The target is an ABM domain-containing protein.

Target sequence: MGDVVLVVNRFVLGAGQLDERDVTGPDPDAERDFLARAEPALAALAGCPGFVHGELGRAADDPTRWCLVTRWASIGAYRRALGSYQVKIAATPLLAEAVEEPTGYEVLRSADPDGIRAEDSDRTPGEANRPPRR

Starting minibinder sequence: RRRRRRLLRRRRRKLTEEEKEELMEEIFEEIDEFLAALDEDGGKFEGFNKDIKRYSEFAKELKEILSQ

Structure prediction before any mutation:
Amino acid sequence: MGDVVLVVNRFVLGAGQLDERDVTGPDPDAERDFLARAEPALAALAGCPGFVHGELGRAADDPTRWCLVTRWASIGAYRRALGSYQVKIAATPLLAEAVEEPTGYEVLRSADPDGIRAEDSDRTPGEANRPPRR
Amino acid sequence: RRRRRRLLRRRRRKLTEEEKEELMEEIFEEIDEFLAALDEDGGKFEGFNKDIKRYSEFAKELKEILSQ
Repeated sequence: MGDVVLVVNRFVLGAGQLDERDVTGPDPDAERDFLARAEPALAALAGCPGFVHGELGRAADDPTRWCLVTRWASIGAYRRALGSYQVKIAATPLLAEAVEEPTGYEVLRSADPDGIRAEDSDRTPGEANRPPRR
Repeated sequence: RRRRRRLLRRRRRKLTEEEKEELMEEIFEEIDEFLAALDEDGGKFEGFNKDIKRYSEFAKELKEILSQ
């Protein structure tokens, strides 16, 4: 079963203006403080088994809007990551600030310069099917 | 937990480090119990976002505890 999952958390930093002046965004201290919290959160997630890739981004024309996009080998890997101590300390409080909306996405197509695939090549079975590590 | 809710409602009074550690241990245990109950049943996408929404409720409590 194709179990690769994308997790997308979106954030709206407080106090920003979203009118004709919104290109000024929130003050740089708010952005710096958010980034300082988001970096350890991403690092904690990246240290978990099954993490594949992650990126933290800021909306190009609205610096109050940020996103954290992570890719995981399976739903199980992500759920186990949520239980790790480092994630609970460093990431979970940040994730609590995310916009309340669906965050998990089944990966149906992926592409690189060589082409598009319906699923990862040589698909990894769900974690229950991997040989146990000793 | 009724005890944890009562302590969090005391926002006008600072938590001691011992109280904070105790609350963290309690919420960590509740998170672990919740995740264990999700039953790693083949990694199905159905219900995933509902489970994460429930997890988010724990995450908000943890954030509140850590901000004390």

Every structure and outcome here reflects a computed prediction of the interface, not a laboratory measurement.

The first design is F45K/Y55T. Binder loop residue F45 rests on target V5, I75, Y105 and E106, while Y55, in helix 3, touches target L82 and hydrogen-bonds to T92. The pair is predicted to bind much more weakly than the start. No reliable complex emerges, plausibly because two aromatic contacts disappear together.

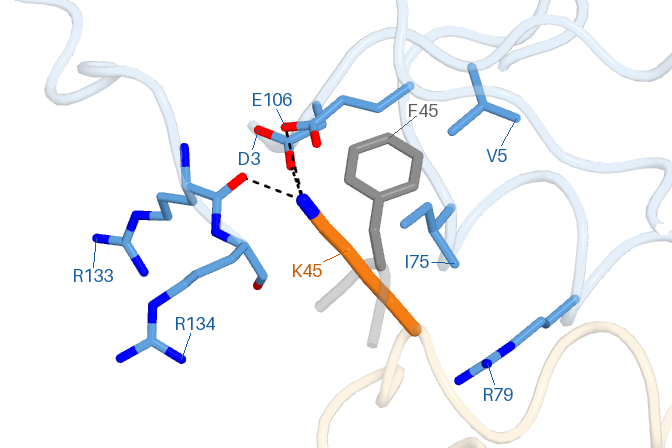
F45K near target V5, I75 and E106, with the old side chain gray, the new one orange and target residues blue. Throughout, dashed lines are the polar contacts of just the one model drawn; the text counts only contacts that most of the models share.

Next comes K44E/N49Y. Loop residue K44 grazes target I75; N49, in helix 3, touches target P102 and hydrogen-bonds to the backbone of T103 and G104. A far weaker binder is expected. Y49 lies against target E101 and P102 without those bonds, suggesting that a ring cannot replace the small amide.

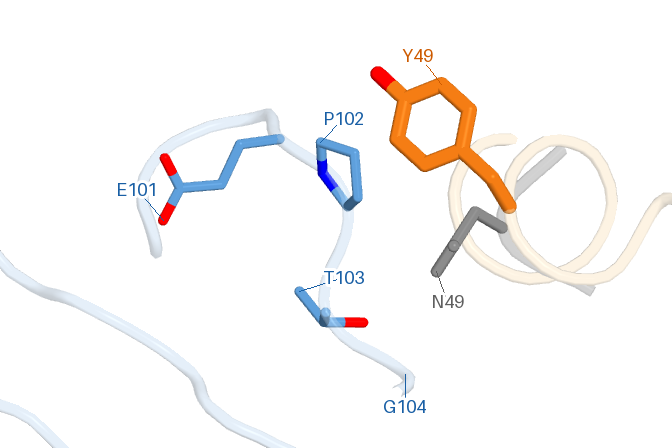
N49Y beside target E101, P102, T103 and G104.

In L38A/G43D, the original helix 2 leucine leans on target R79, and the loop glycine brushes target D3 and I75. This design is predicted to bind more tightly and becomes the running best, so both substitutions carry forward. D43 hydrogen-bonds to the backbone of target G76. A38 hardly reaches target R79, while binder D39 gains salt bridges to target R79 and R80. The added polar contacts may explain the gain, though neither substitution is tested alone.

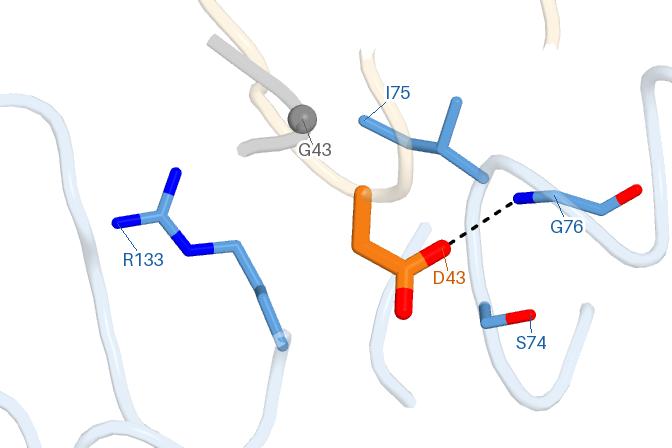
G43D with target S74, I75 and G76.

L35I/F48H changes a helix 2 leucine touching target R79 and L82, and a helix 3 phenylalanine seated on target V5, I75, Y78 and G104. It is expected to reduce affinity sharply against the running best. I35 keeps both neighbors. H48 hydrogen-bonds to target R79 but leaves V5 and G104, and binder D39 loses its bridge to that arginine. Histidine may be too polar for this patch.

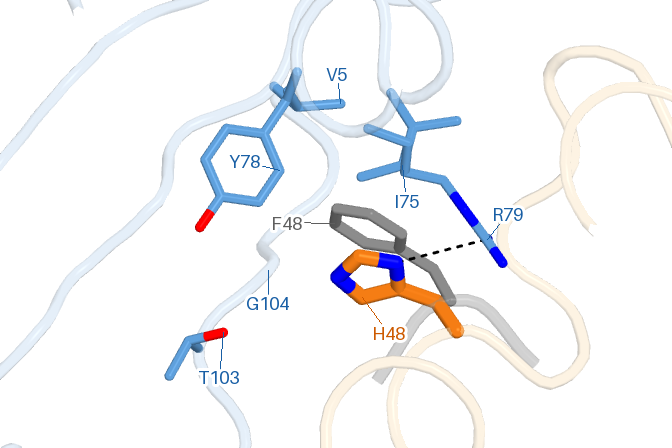
F48H among target V5, I75, Y78, R79 and G104.

L35W/A38Q replaces the same leucine on target R79 and L82, plus the alanine skimming R79. The design is predicted to bind more weakly. Both new residues keep similar contacts, but binder D39 loses both salt bridges, and target R79 pairs with binder D51 instead. Added bulk may redirect the arginine.

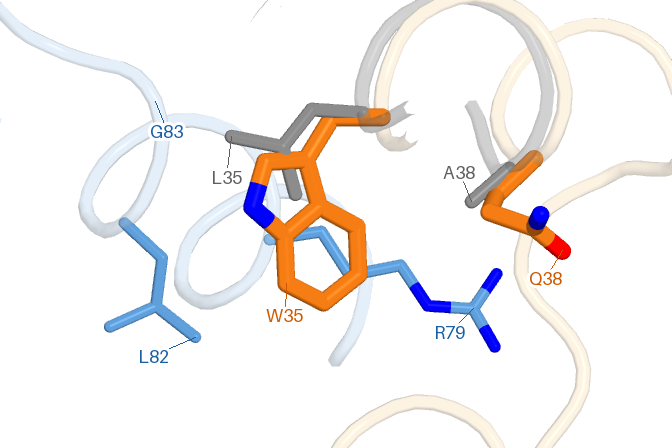
L35W and A38Q near target R79, L82 and G83.

With K44S/F48H, the outgoing lysine lightly touches target I75 and D122, and the phenylalanine covers target V5, I75, Y78 and G104. The combination is predicted to be severely damaging. S44 remains peripheral, while H48 hydrogen-bonds to target T103 and again loses V5 and G104. Binder D43 also loses its bond to target G76. Two similar outcomes point toward F48H, without isolating it.

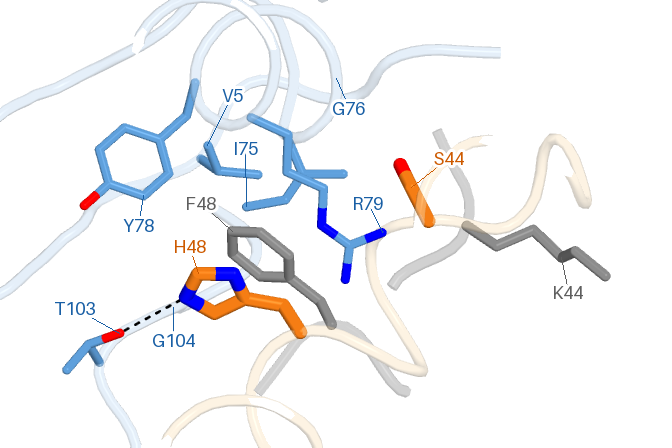
F48H and K44S with target I75, Y78, R79 and T103.

N49I/Q68N alters the asparagine bonded to the backbone of target T103 and G104, and a terminal glutamine with no lasting contact. Much weaker binding is predicted. Neither new residue holds on to the target. Isoleucine's side chain cannot form hydrogen bonds, which makes position 49 the likelier cause.

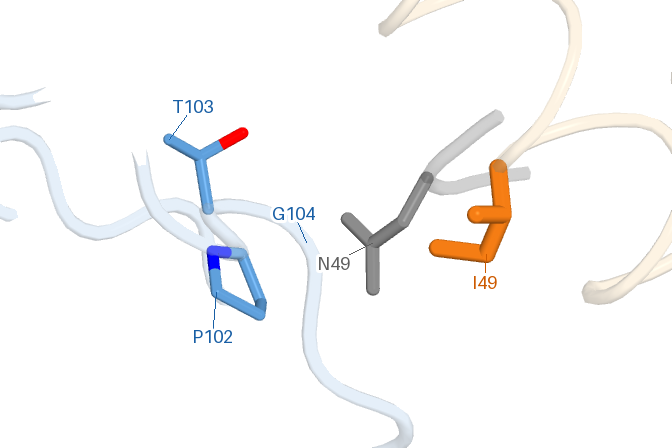
N49I beside target P102, T103 and G104.

In D39E/F45G, the original aspartate bridges target R79 and R80; the phenylalanine contacts target V5, I75 and E106, and its backbone bonds to target D122. This is expected to be a far weaker binder. E39 retains only the bridge to target R80, and G45 scarcely meets the target. Removing the ring probably leaves a nonpolar surface uncovered, and the lost bridge may add to the cost.

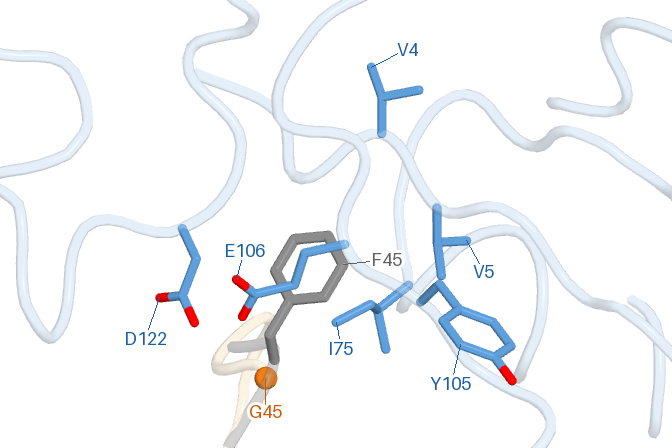
F45G with target V5, I75, E106 and D122.

A38K/Y55M swaps the alanine at the edge of target R79 and the tyrosine on target L82 and T92. A large reduction in affinity is expected. The binder cannot be placed with confidence, so contacts offer no explanation. A positive charge beside an arginine and the loss of tyrosine's ring and hydroxyl are both plausible liabilities.

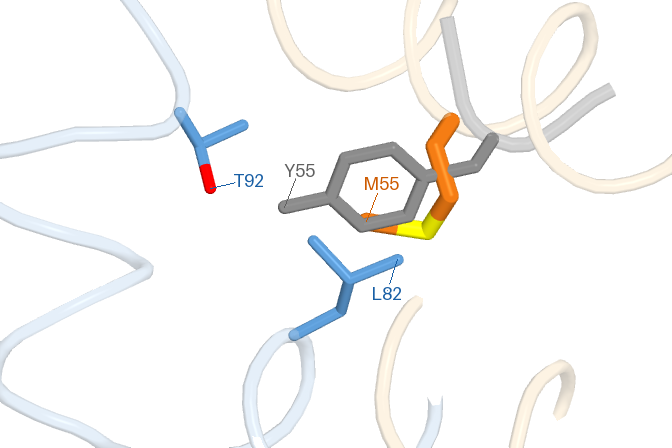
Y55M near target L82 and T92.

I31F/L35F changes two helix 2 residues: I31 just reaches target L82 and K88, and L35 lies on target R79 and L82. The design is predicted to bind much more weakly. F31 makes fuller contact with its neighbors, but F35 leaves target L82, and binder D39 loses its bridge to target R79. Two rings a turn apart may disturb how the helix sits.

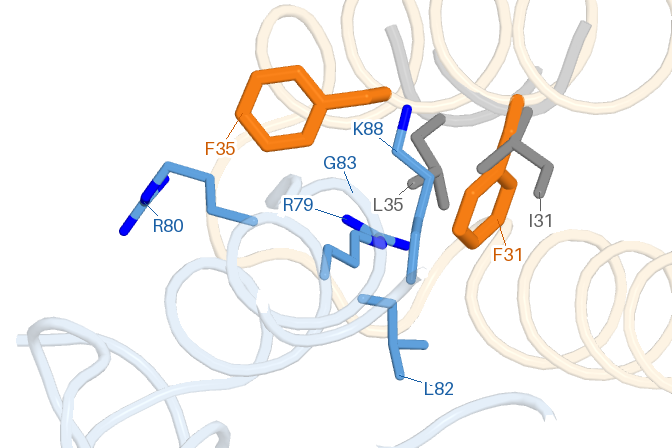
L35F and I31F with target R79, L82, G83 and K88.

The next design, A38I/L62Y, replaces the alanine near target R79 and a helix 3 leucine against target K88 and T92. It is predicted to be strongly damaging. Y62 trades target K88 for P93. I38 still only grazes target R79, which separates from binder L35 and D39. Either larger side chain could upset the local fit.

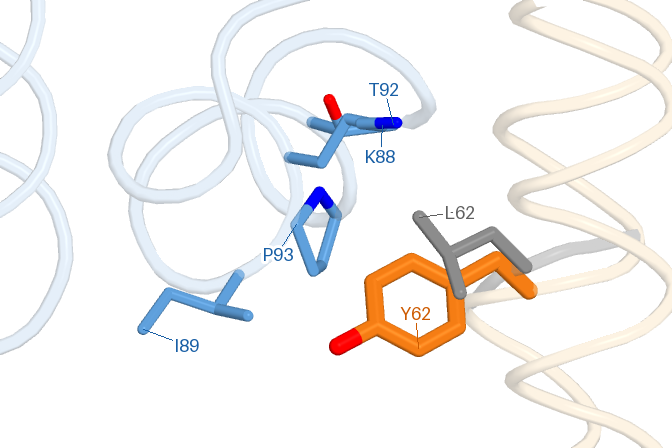
L62Y among target K88, I89, T92 and P93.

A38G/Y55H revisits the alanine brushing target R79 and the tyrosine that touches target L82 and bonds to T92. A weaker binder is expected. H55 keeps only target L82, probably being too short to reach T92. G38 stays marginal and may loosen the helix, while binder D39 loses its bridge to target R79.

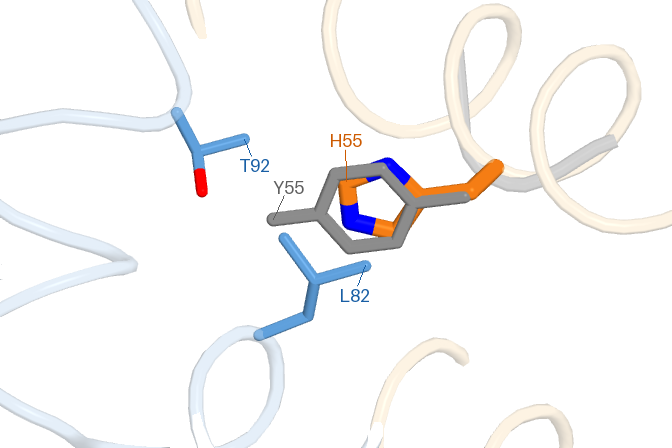
Y55H beside target L82 and T92.

In F45M/K63T, the outgoing phenylalanine sits on target V5, I75 and E106; the helix 3 lysine runs along target P93 and A96 and forms a salt bridge with E97. The pair is expected to reduce affinity greatly. M45 misses target V5, and T63 keeps just a glancing contact with target P93. Poorer nonpolar coverage and the missing charge pair probably both matter.

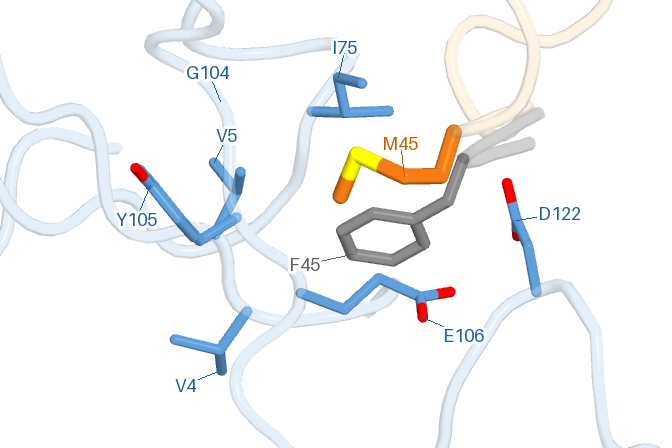
F45M with target V5, I75, Y105 and E106.

I31V/D43N exchanges the isoleucine skimming target L82 and K88 and the aspartate bonded to the backbone of target G76. The prediction is for far weaker binding. No dependable arrangement of the two chains is found, leaving so large an effect from conservative substitutions unexplained.

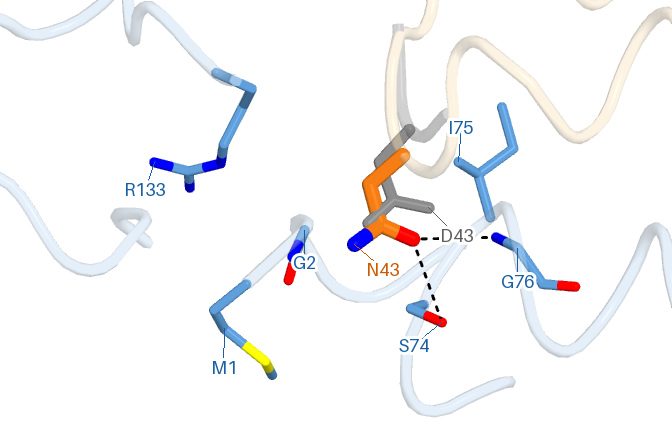
D43N near target S74, I75 and G76.

A38Q/F48L changes the alanine beside target R79 and the ring on target V5, I75, Y78 and G104. This is expected to be a much weaker binder. Q38 adds little contact, L48 touches only target I75 and R79, and binder D39 again loses its bridge to that arginine. Since leucine is also nonpolar, position 48 may need the ring's breadth as well as its hydrophobicity.

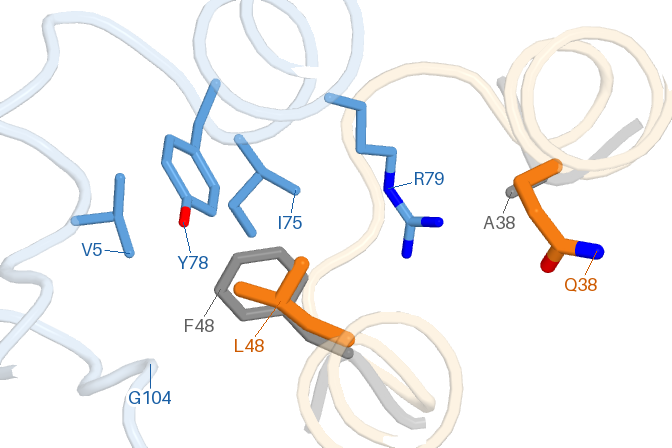
F48L and A38Q with target V5, I75, Y78 and R79.

F28Y/F48N replaces two phenylalanines: F28, in helix 2, rests on target Y85, K88 and I89, and F48 fills the patch around target I75 and Y78. The design is predicted to be highly damaging. It yields no trustworthy bound structure. A small polar residue at 48 is a reasonable suspect given the earlier variants, but the effect of F28Y remains unknown.

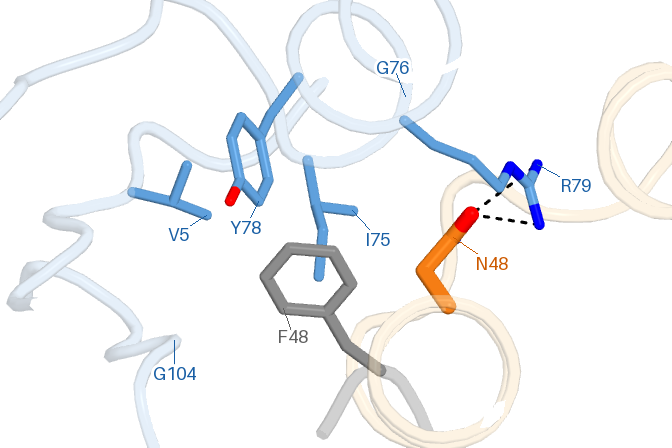
F48N among target V5, I75, Y78 and G104.

D51F/S56Q alters two helix 3 residues, neither of which keeps a stable target contact in the running best. The pair is expected to enhance affinity, and both substitutions are kept. F51 settles against target R79 and L82, while Q56 hydrogen-bonds to the backbone of target L95, A96 and A98. Binder A59 and K60 gain contacts with target T92 and A96, respectively, although binder L35 leaves target R79. The ring and the longer amide seem to engage more of the surface, but their shares cannot be separated.

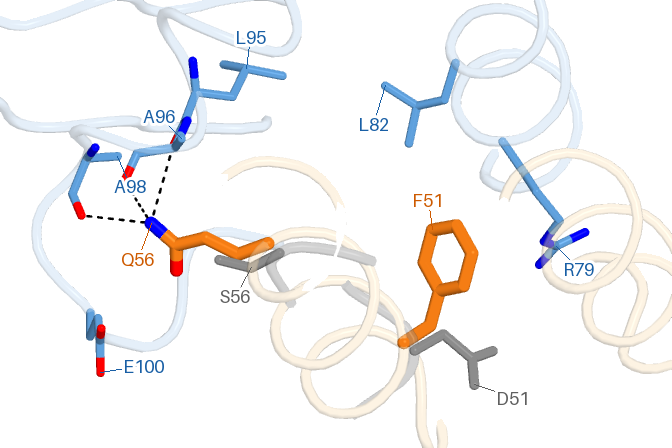
S56Q and D51F with target R79, L82, L95, A96 and A98.

The overall best design is L38A/G43D/D51F/S56Q, which is predicted to bind more tightly than the start and has a confidently modelled interface.

Final sequence: RRRRRRLLRRRRRKLTEEEKEELMEEIFEEIDEFLAAADEDGDKFEGFNKFIKRYQEFAKELKEILSQ

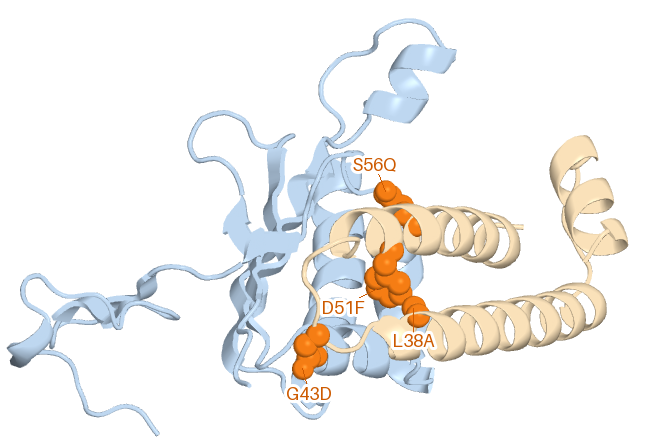
The final complex, with the target pale blue, the binder pale orange and side chains that differ from the start as orange spheres.

For this target, the predictions favor aromatic anchors supported by well-placed polar groups, with the caveat that every substitution is tested in a pair. Binder F45 and F48 cover the patch formed by target V5, I75 and Y78. Binder F51 and Y55 meet target L82, with the tyrosine also bonding to T92. Nonpolar binder residues F28, L35 and L62 extend the contact along the target's helical surface from L82 to T92.

The favored polar groups are amides at binder positions 49 and 56 and an aspartate at 43, all bonding to target backbone. Charges are complementary: binder D39 faces target R79 and R80, with a small alanine beside it at 38, and binder K63 faces target E97. Binder D32 and K60 pair with target K88 and E100, though neither is varied.

The predictions disfavor designs that remove the rings at binder 45 or 48, replace Y55 or N49, put histidine at 48, or add bulk at 35, 38 or 62. Many designs predicted to bind more weakly also break the bridge between binder D39 and target R79, so any new contact near that arginine should be weighed against what it displaces.